Designing a minibinder against putative ankyrin repeat protein L25

The target is putative ankyrin repeat protein L25 from Zancudomyces culisetae.

Target sequence: MLTCCPEMCGDSPLLEHAIEKNKLGVVKLLLKDVASLNDNEYNYVFWACENDNLEILKLIFEKGAKIREGSESGVIETCENDNLEILKLLLERNPNLVLEKDYGLEAAIEHENMEMVNLLIKHGADTSEYIESIMELADELDCDDLSESCEYNAGEYKKLKRS

Starting binder sequence: MSLPEQIKLMEELKKKYEGEVSKKDRRKLKRTVKEAKKLYKEYGEEAYYEIQFYVRVVMRVVKRFLDSQLQ

A model of the two together, with the target as the first chain:
């Protein structure tokens, strides 16, 4: 475990625990004298996303919190929580967070959040298992932009099944 | 608690609750246990803090479910 000087780095298991427990006041107190968060060892961003807490997320990003890659990024949790604003913030900081097999896409479809679906597709989510669901939802919402994105991928889908 | 015991605990909790929790949380249990086992296989004891993180994720799912049953 990395140990940091409090004046230079605020990374600690206490901070991670406070975020995990969604204790905004404690998080603010722990960050009061912190210049930066430099260590990718702790899952600050994941827990803020899991708790759907934009305010904590903004605070830790102001201090330089890093987004872990893979399934620990918080993208899936954000999609499951249906929080488009947090998703936009995550992808703004790292456009490559969306995995090819990103379970966030399934969650976005279940929430019928087409802006979230479109954003995930634009960032590389694999639509192959969900083409019919996406097209049906796009038709229901009369969303031409999403329909065009799905038709682009459906060019390959059309080879397999659809007339 | 040793890392093998922590992984066994996560597996037992997944088995016990996967049929009870939401579809969202079932996927999270499955994902989390799979990743913890992969990390231990690849890194052994060096994955201590990562596996502790995964234990907390599983415990959070279980707590969320149990709290919902008390309301």
């Amino acid at each position: 475990m990395l140990t940091c000087c409090p004046e230079m780095c605020g990374d600690s298991p206490l901070l991670e625990h406070a975020i995990e427990k969604n204790k905004l006041g404690v998080v603010k107190l722990l960050l009061k004298d912190v210049a930066s968060l430099n260590d990718n060892e702790y899952n600050y961003v994941f827990w803020a996303c899991e708790n759907d807490n934009l305010e904590i997320l903004k605070l830790i990003f102001e201090k330089g919190a890093k987004i872990r890659e893979g399934s620990e990024s918080g993208v899936i949790e954000t999609c499951e929580n249906d929080n488009l604003e947090i998703l936009k913030l995550l992808l703004e900081r790292n456009p490559n967070l969306v995995l090819e097999k990103d379970y966030g896409l399934e969650a976005a479809i279940e929430h019928e959040n087409m802006e979230m679906v479109n954003l995930l597709i634009k960032h590389g989510a694999d639509t192959s298992e969900y083409i019919e669901s996406i097209m049906e939802l796009a038709d229901e919402l009369d969303c031409d932009d999403l329909s065009e994105s799905c038709e682009y991928n459906a060019g390959e889908y059309k080879k397999l099944k659809r007339s | 608690m040793s890392l093998p015991e922590q992984i066994k605990l996560m597996e037992e909790l997944k088995k016990k609750y996967e049929g009870e929790v939401s579809k969202k949380d079932r996927r999270k249990l499955k994902r989390t246990v799979k990743e913890a086992k992969k990390l231990y296989k690849e890194y052994g004891e060096e994955a201590y803090y990562e596996i502790q993180f995964y234990v907390r994720v599983v415990m959070r799912v279980v707590k969320r479910f149990l709290d919902s049953q008390l309301q």

All structures and outcomes here are computed by a structural model: they are plausible, but have not been measured.

1. The first round makes K24N, R27H and R31E in the binder's helix 2 and R56A in helix 3. The starting design has no reliable placement on the target, so its contacts are unknown. The changes are predicted to impair binding. The variant cannot be placed either, but removing positive charge may be unfavorable against this acidic target. The start remains the working design.

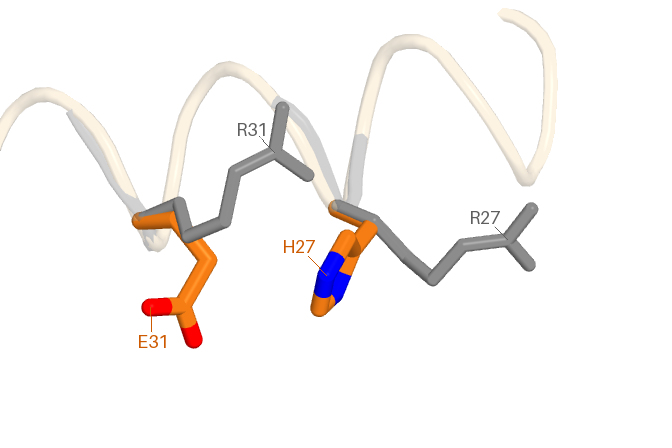
R27H and R31E, with old side chains gray and new ones orange; target residues, blue in close-ups, are too distant to appear. Dashes in these pictures mark polar contacts in a single prediction; the discussion ignores those that don't recur across predictions.

2. R31K exchanges one positive side chain in helix 2 for another. The result is a poorer predicted binder and is dropped. With the binding position still uncertain, no contact explains the difference.

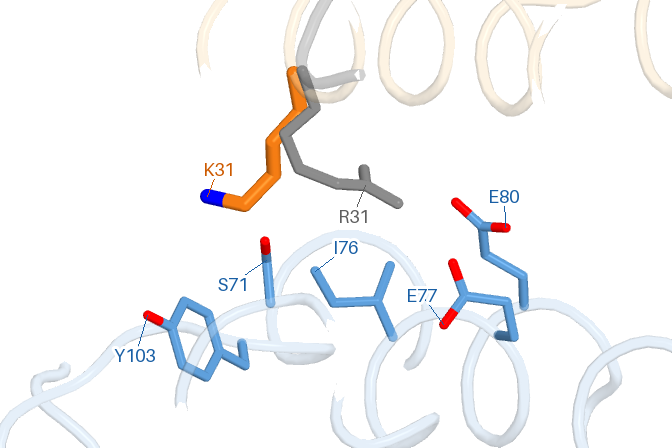
R31K with target Ser71, Ile76, Glu77, Glu80 and Tyr103.

3. K23H in helix 2 accompanies Y49S, E50D and F53L in helix 3. Together they are expected to reduce affinity, and none is kept. Losing two aromatic rings may remove useful packing surface, though there is no dependable interface to confirm this.

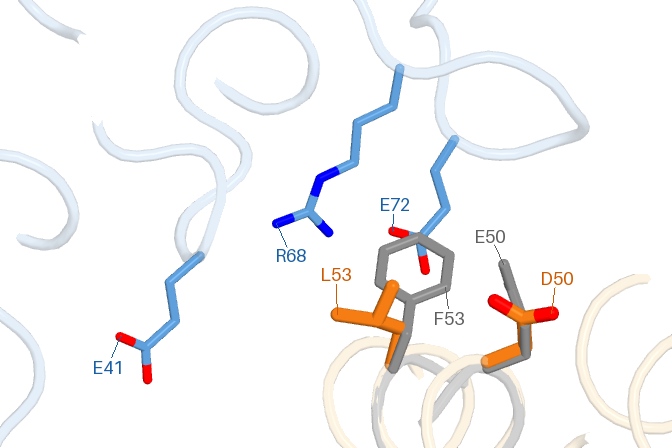
F53L and E50D with target Glu41, Arg68 and Glu72.

4. R27K alters helix 2, while Y49R, F53I and Y54R replace three aromatics in helix 3. Predicted binding is impaired and the set is discarded. Placement stays unresolved, so added positive charge is apparently not enough in this combination.

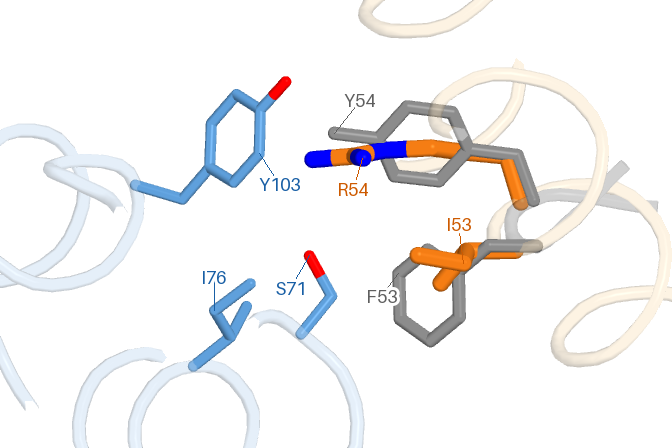
F53I and Y54R with target Ser71, Ile76 and Tyr103.

5. Y49E turns a helix 3 tyrosine into an acid. Expected affinity falls, so the tyrosine stays. Repulsion from the acidic target is a possible cause, although no contacts can be assigned.

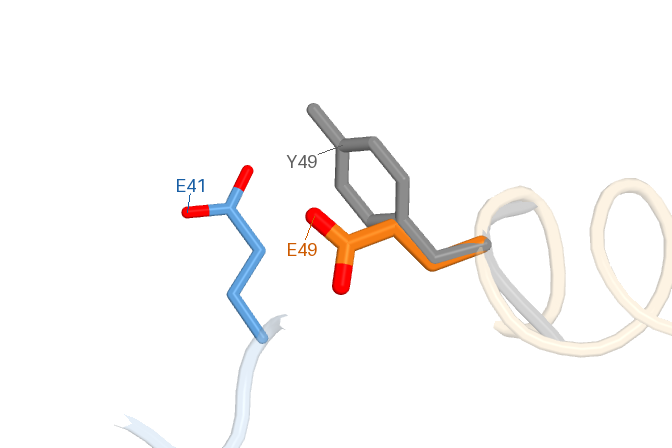
Y49E with target Glu41.

6. This round combines K24Y and E35M in helix 2 with V57N and R64L in helix 3. It yields a poorer predicted binder, leaving the start as the working design. The variant also lacks a settled position, and the cause is unclear.

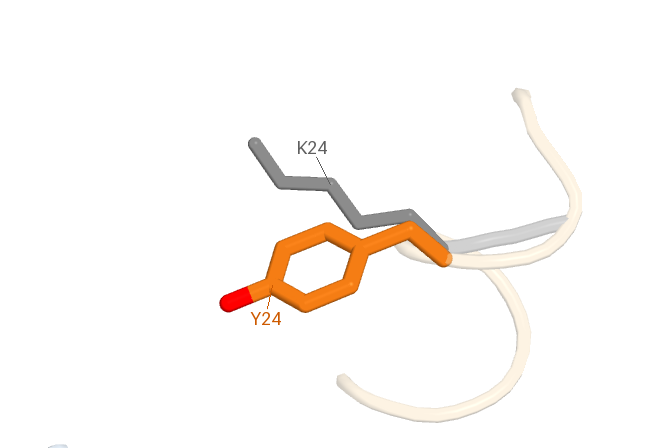
K24Y, with no target residue near enough to draw.

7. K28R in helix 2 joins Y49K, E50R and D67E in helix 3. The set is predicted to improve binding and becomes the working design. A defined interface now appears, with salt bridges from binder Arg28 to target Glu50, binder Lys49 to target Glu41, and binder Arg50 to target Glu72. Binder Arg50 also lies near the like charge of target Arg68, while binder Glu67 makes no lasting contact. Charge pairing probably drives the gain, but no single change can be credited.

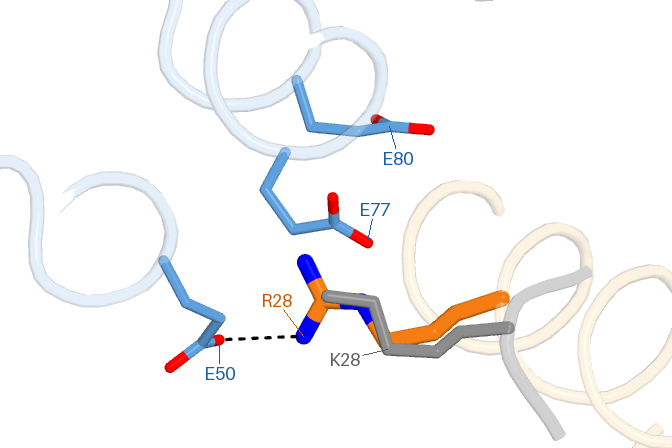
K28R with target Glu50, Glu77 and Glu80.

8. L39I replaces a helix 2 leucine that only grazes target Glu72. Predicted binding is essentially unchanged, and the leucine is retained. The isoleucine has no persistent partner, suggesting that neither side chain contributes much here.

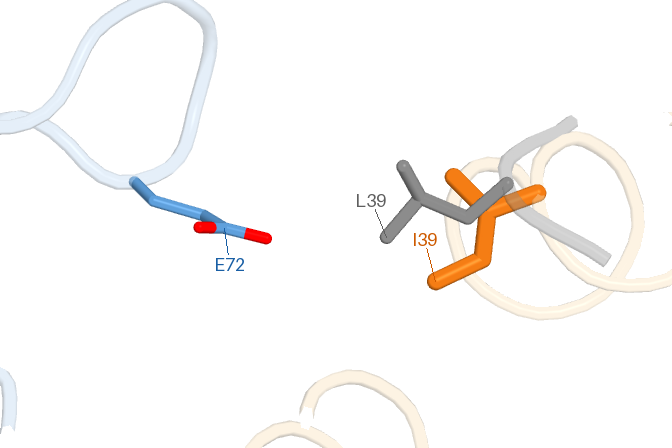
L39I with target Glu72.

9. R50A and F53M both fall in helix 3. The arginine pairs with target Glu72 near Arg68, and the phenylalanine rests against target Asn43, Phe46, Trp47 and Glu72. The pair is expected to reduce affinity sharply and is not kept. The binder no longer docks reliably, plausibly because it loses a salt bridge and aromatic packing at once.

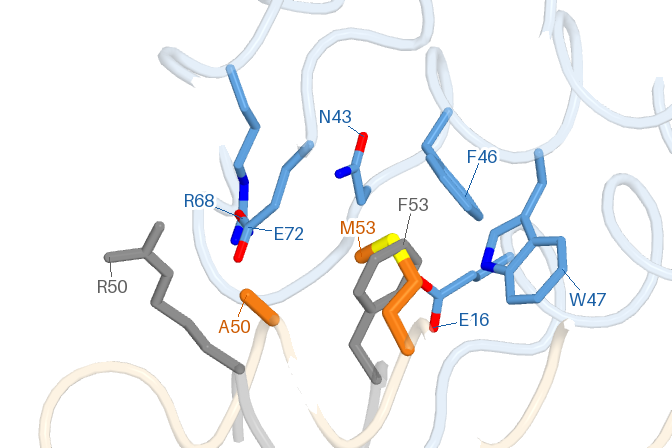
F53M and R50A with target Asn43, Phe46, Trp47, Arg68 and Glu72.

10. E45D shortens a helix 3 acid that has no stable contact with the target. This gives a better predicted binder, which becomes the working design. The aspartate has no regular partner either, and binder Tyr54 loses its hydrogen bond to target Ser71, so the contacts do not explain the gain.

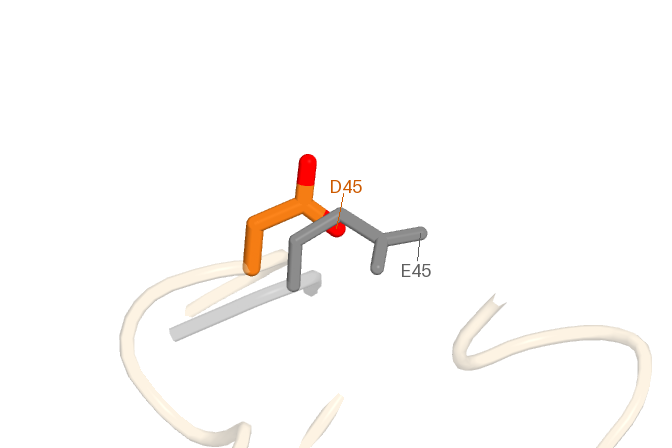
E45D, with no target residue within drawing distance.

11. The changes are R28K and K38R in helix 2, with R50E and R56K in helix 3. Binder Arg28 brushes target Glu77, binder Lys38 has no steady partner, and binder Arg50 and Arg56 form salt bridges with target Glu72 and Glu16, respectively. Binding is predicted to be severely impaired, and the working design stands. The variant has no trustworthy placement. An acid at binder position 50 could repel target Glu72, though the lysine substitutions may also cost something.

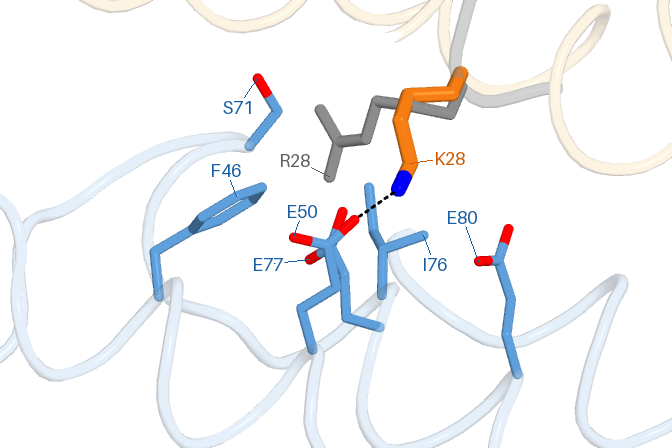
R28K with target Phe46, Glu50, Glu77 and Glu80.

12. R28E and E35Y in helix 2 come with R50Q and F53L in helix 3. Beforehand, binder Arg28 lightly touches target Glu77, binder Glu35 lies against target Ser71, binder Arg50 pairs with target Glu72, and binder Phe53 covers the patch around target Phe46 and Trp47. A far poorer predicted binder results and is set aside. Docking becomes uncertain, perhaps because charge pairing and ring packing both suffer.

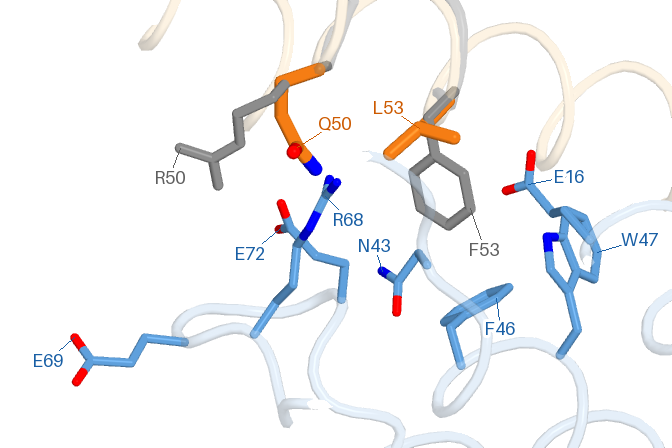
F53L and R50Q with target Asn43, Phe46, Trp47 and Glu72.

13. Y54R and K63E alter helix 3. The tyrosine leans on and hydrogen-bonds to target Glu72, while the lysine sits near the like charge of target Lys21. The pair is expected to enhance affinity and is carried forward. Binder Arg54 keeps the packing, forms a salt bridge with target Glu72 and hydrogen-bonds to target Ser71. Binder Glu63 turns a likely repulsion into a salt bridge with target Lys21. Elsewhere, binder Arg28 gains contacts with target Glu77, Glu80 and Asn81, while binder Arg27 and Arg31 lose salt bridges. Better local charge matching at either changed site could explain the gain.

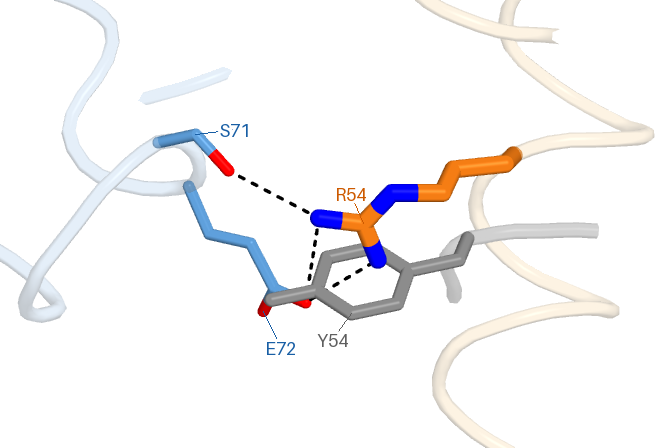
Y54R with target Ser71 and Glu72.

14. In helix 3, F53N replaces the ring lying against target Asn43, Phe46, Trp47 and Glu72, and R64H replaces an arginine paired with target Glu50. They are predicted to impair binding and are dropped. The binder shifts: its Asn53 still meets the target's aromatics and hydrogen-bonds to target Glu72, but its His64 holds no contact. The new polar bonds apparently do not repay the combined loss of ring and salt bridge.

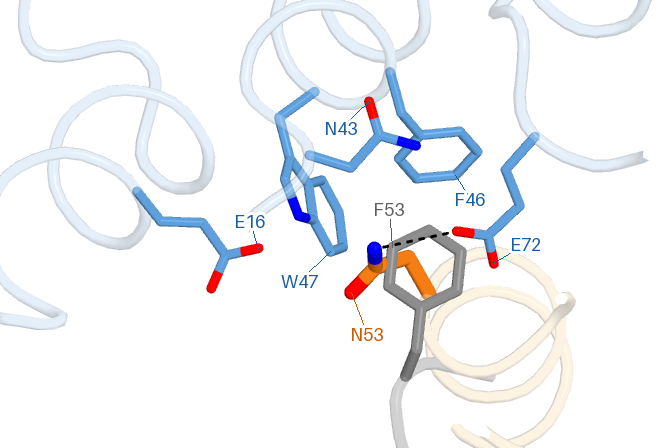
F53N with target Asn43, Phe46, Trp47 and Glu72.

15. K30E and K38R in helix 2, with E46S and L70N in helix 3, replace residues that have no sustained target contact. Predicted binding improves, making this the working design. The new side chains also stay out of the interface. However, binder Arg28 gains a hydrogen bond to the backbone of target Glu50, binder Arg60 gains one to target Asn51, and binder Glu63 settles against target Lys21. The benefit may be indirect and cannot be traced to one change.

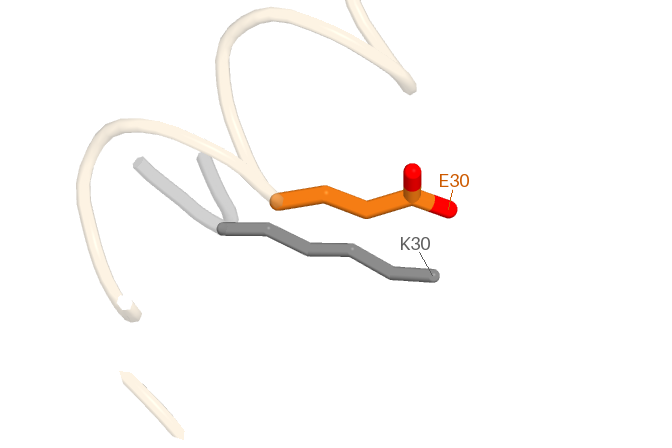
K30E, with no target residue close enough to show.

16. R28K in helix 2 is combined with F53A, E63S and R64I in helix 3. Binder Arg28 bonds with target Glu50, Glu77, Glu80 and Asn81, and binder Phe53 sits on target Phe46, Trp47 and Glu72. Binder Glu63 and Arg64 pair with target Lys21 and Glu50, respectively. Expected affinity is greatly reduced, so nothing is kept. In the shifted complex, binder Lys28 retains only the salt bridge to target Glu50, binder Ala53 still touches the aromatic patch, and binder Ser63 and Ile64 are disengaged. Lysine probably cannot reproduce arginine's spread of hydrogen bonds, but the other losses may matter as much.

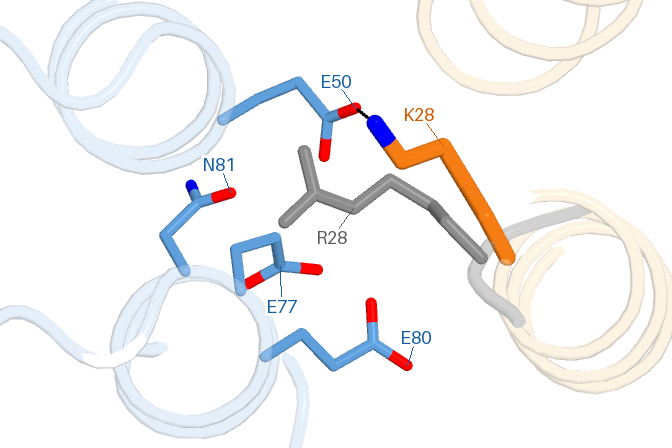
R28K with target Glu50, Glu77, Glu80 and Asn81.

17. K24A in helix 2 accompanies R50Q, R60L and E63R in helix 3. Binder Lys24 contacts target Glu80 and Asn81, binder Arg50 now just skims target Glu72, and binder Glu63 pairs with target Lys21. Binder Arg60 lies along target Lys21 and Trp47, hydrogen-bonding to target Asn51 and the Glu20 backbone. The variant is a much poorer predicted binder and is discarded. The binder moves, its Ala24 and Leu60 offer only packing, its Gln50 has no partner, and its Arg63 approaches positive target Lys21. Lost hydrogen bonds and renewed repulsion are likely causes.

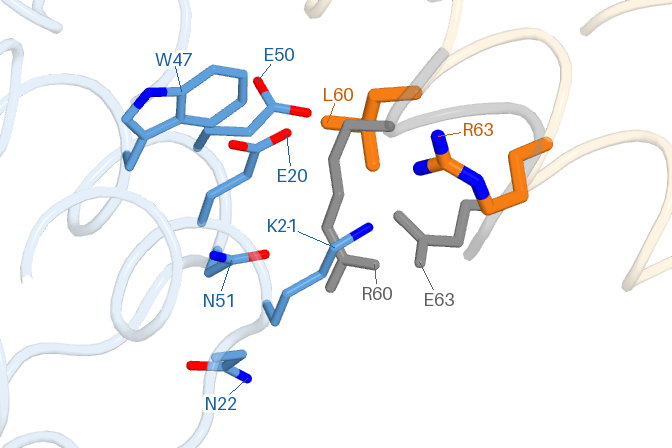
R60L and E63R with target Glu20, Lys21, Trp47, Glu50 and Asn51.

The best design comes from round 15. It is a far better predicted binder than the start, has a confidently modelled interface, and carries K28R, K30E, K38R, E45D, E46S, Y49K, E50R, Y54R, K63E, D67E and L70N.

Final binder sequence: MSLPEQIKLMEELKKKYEGEVSKKDRRRLERTVKEAKRLYKEYGDSAYKRIQFRVRVVMRVVERFLESQNQ

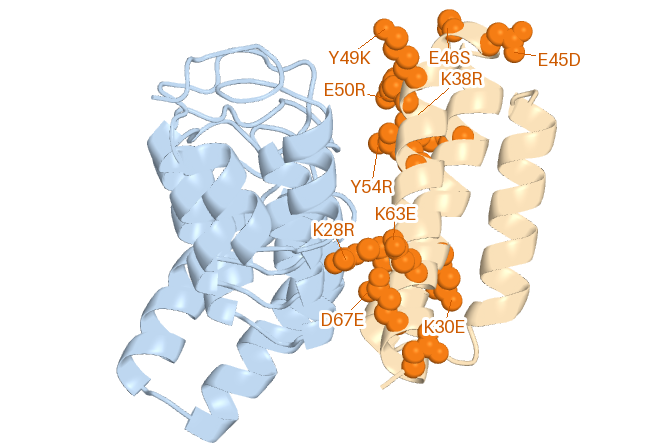
The final complex, with the target pale blue, the binder pale orange and side chains that differ from the start as orange spheres.

The predictions favor long, positive side chains surrounding a hydrophobic contact. On binder helix 2, Arg28 reaches target Glu50, Glu77, Glu80 and Asn81. Beside it, binder Lys24 hydrogen-bonds to target Asn81, binder Arg27 pairs with target Glu110, and binder Arg31 pairs with target Glu77 and Glu80. On helix 3, binder Phe53 covers target Phe46 and Trp47, and binder Val57 adds packing against that phenylalanine. Binder arginines at 54, 56, 60 and 64 engage target Glu72, Glu16, Asn51 and Glu50, respectively. Binder position 63 is the exception, where an acid suits target Lys21.

The same predictions argue against removing the binder's Phe53 ring, replacing its interface arginines even with lysine, or setting like charges opposite each other. Binder Arg50 also looks worth keeping despite its faint final contact. Most of these preferences rest on grouped changes, so the overall pattern is better supported than any single position.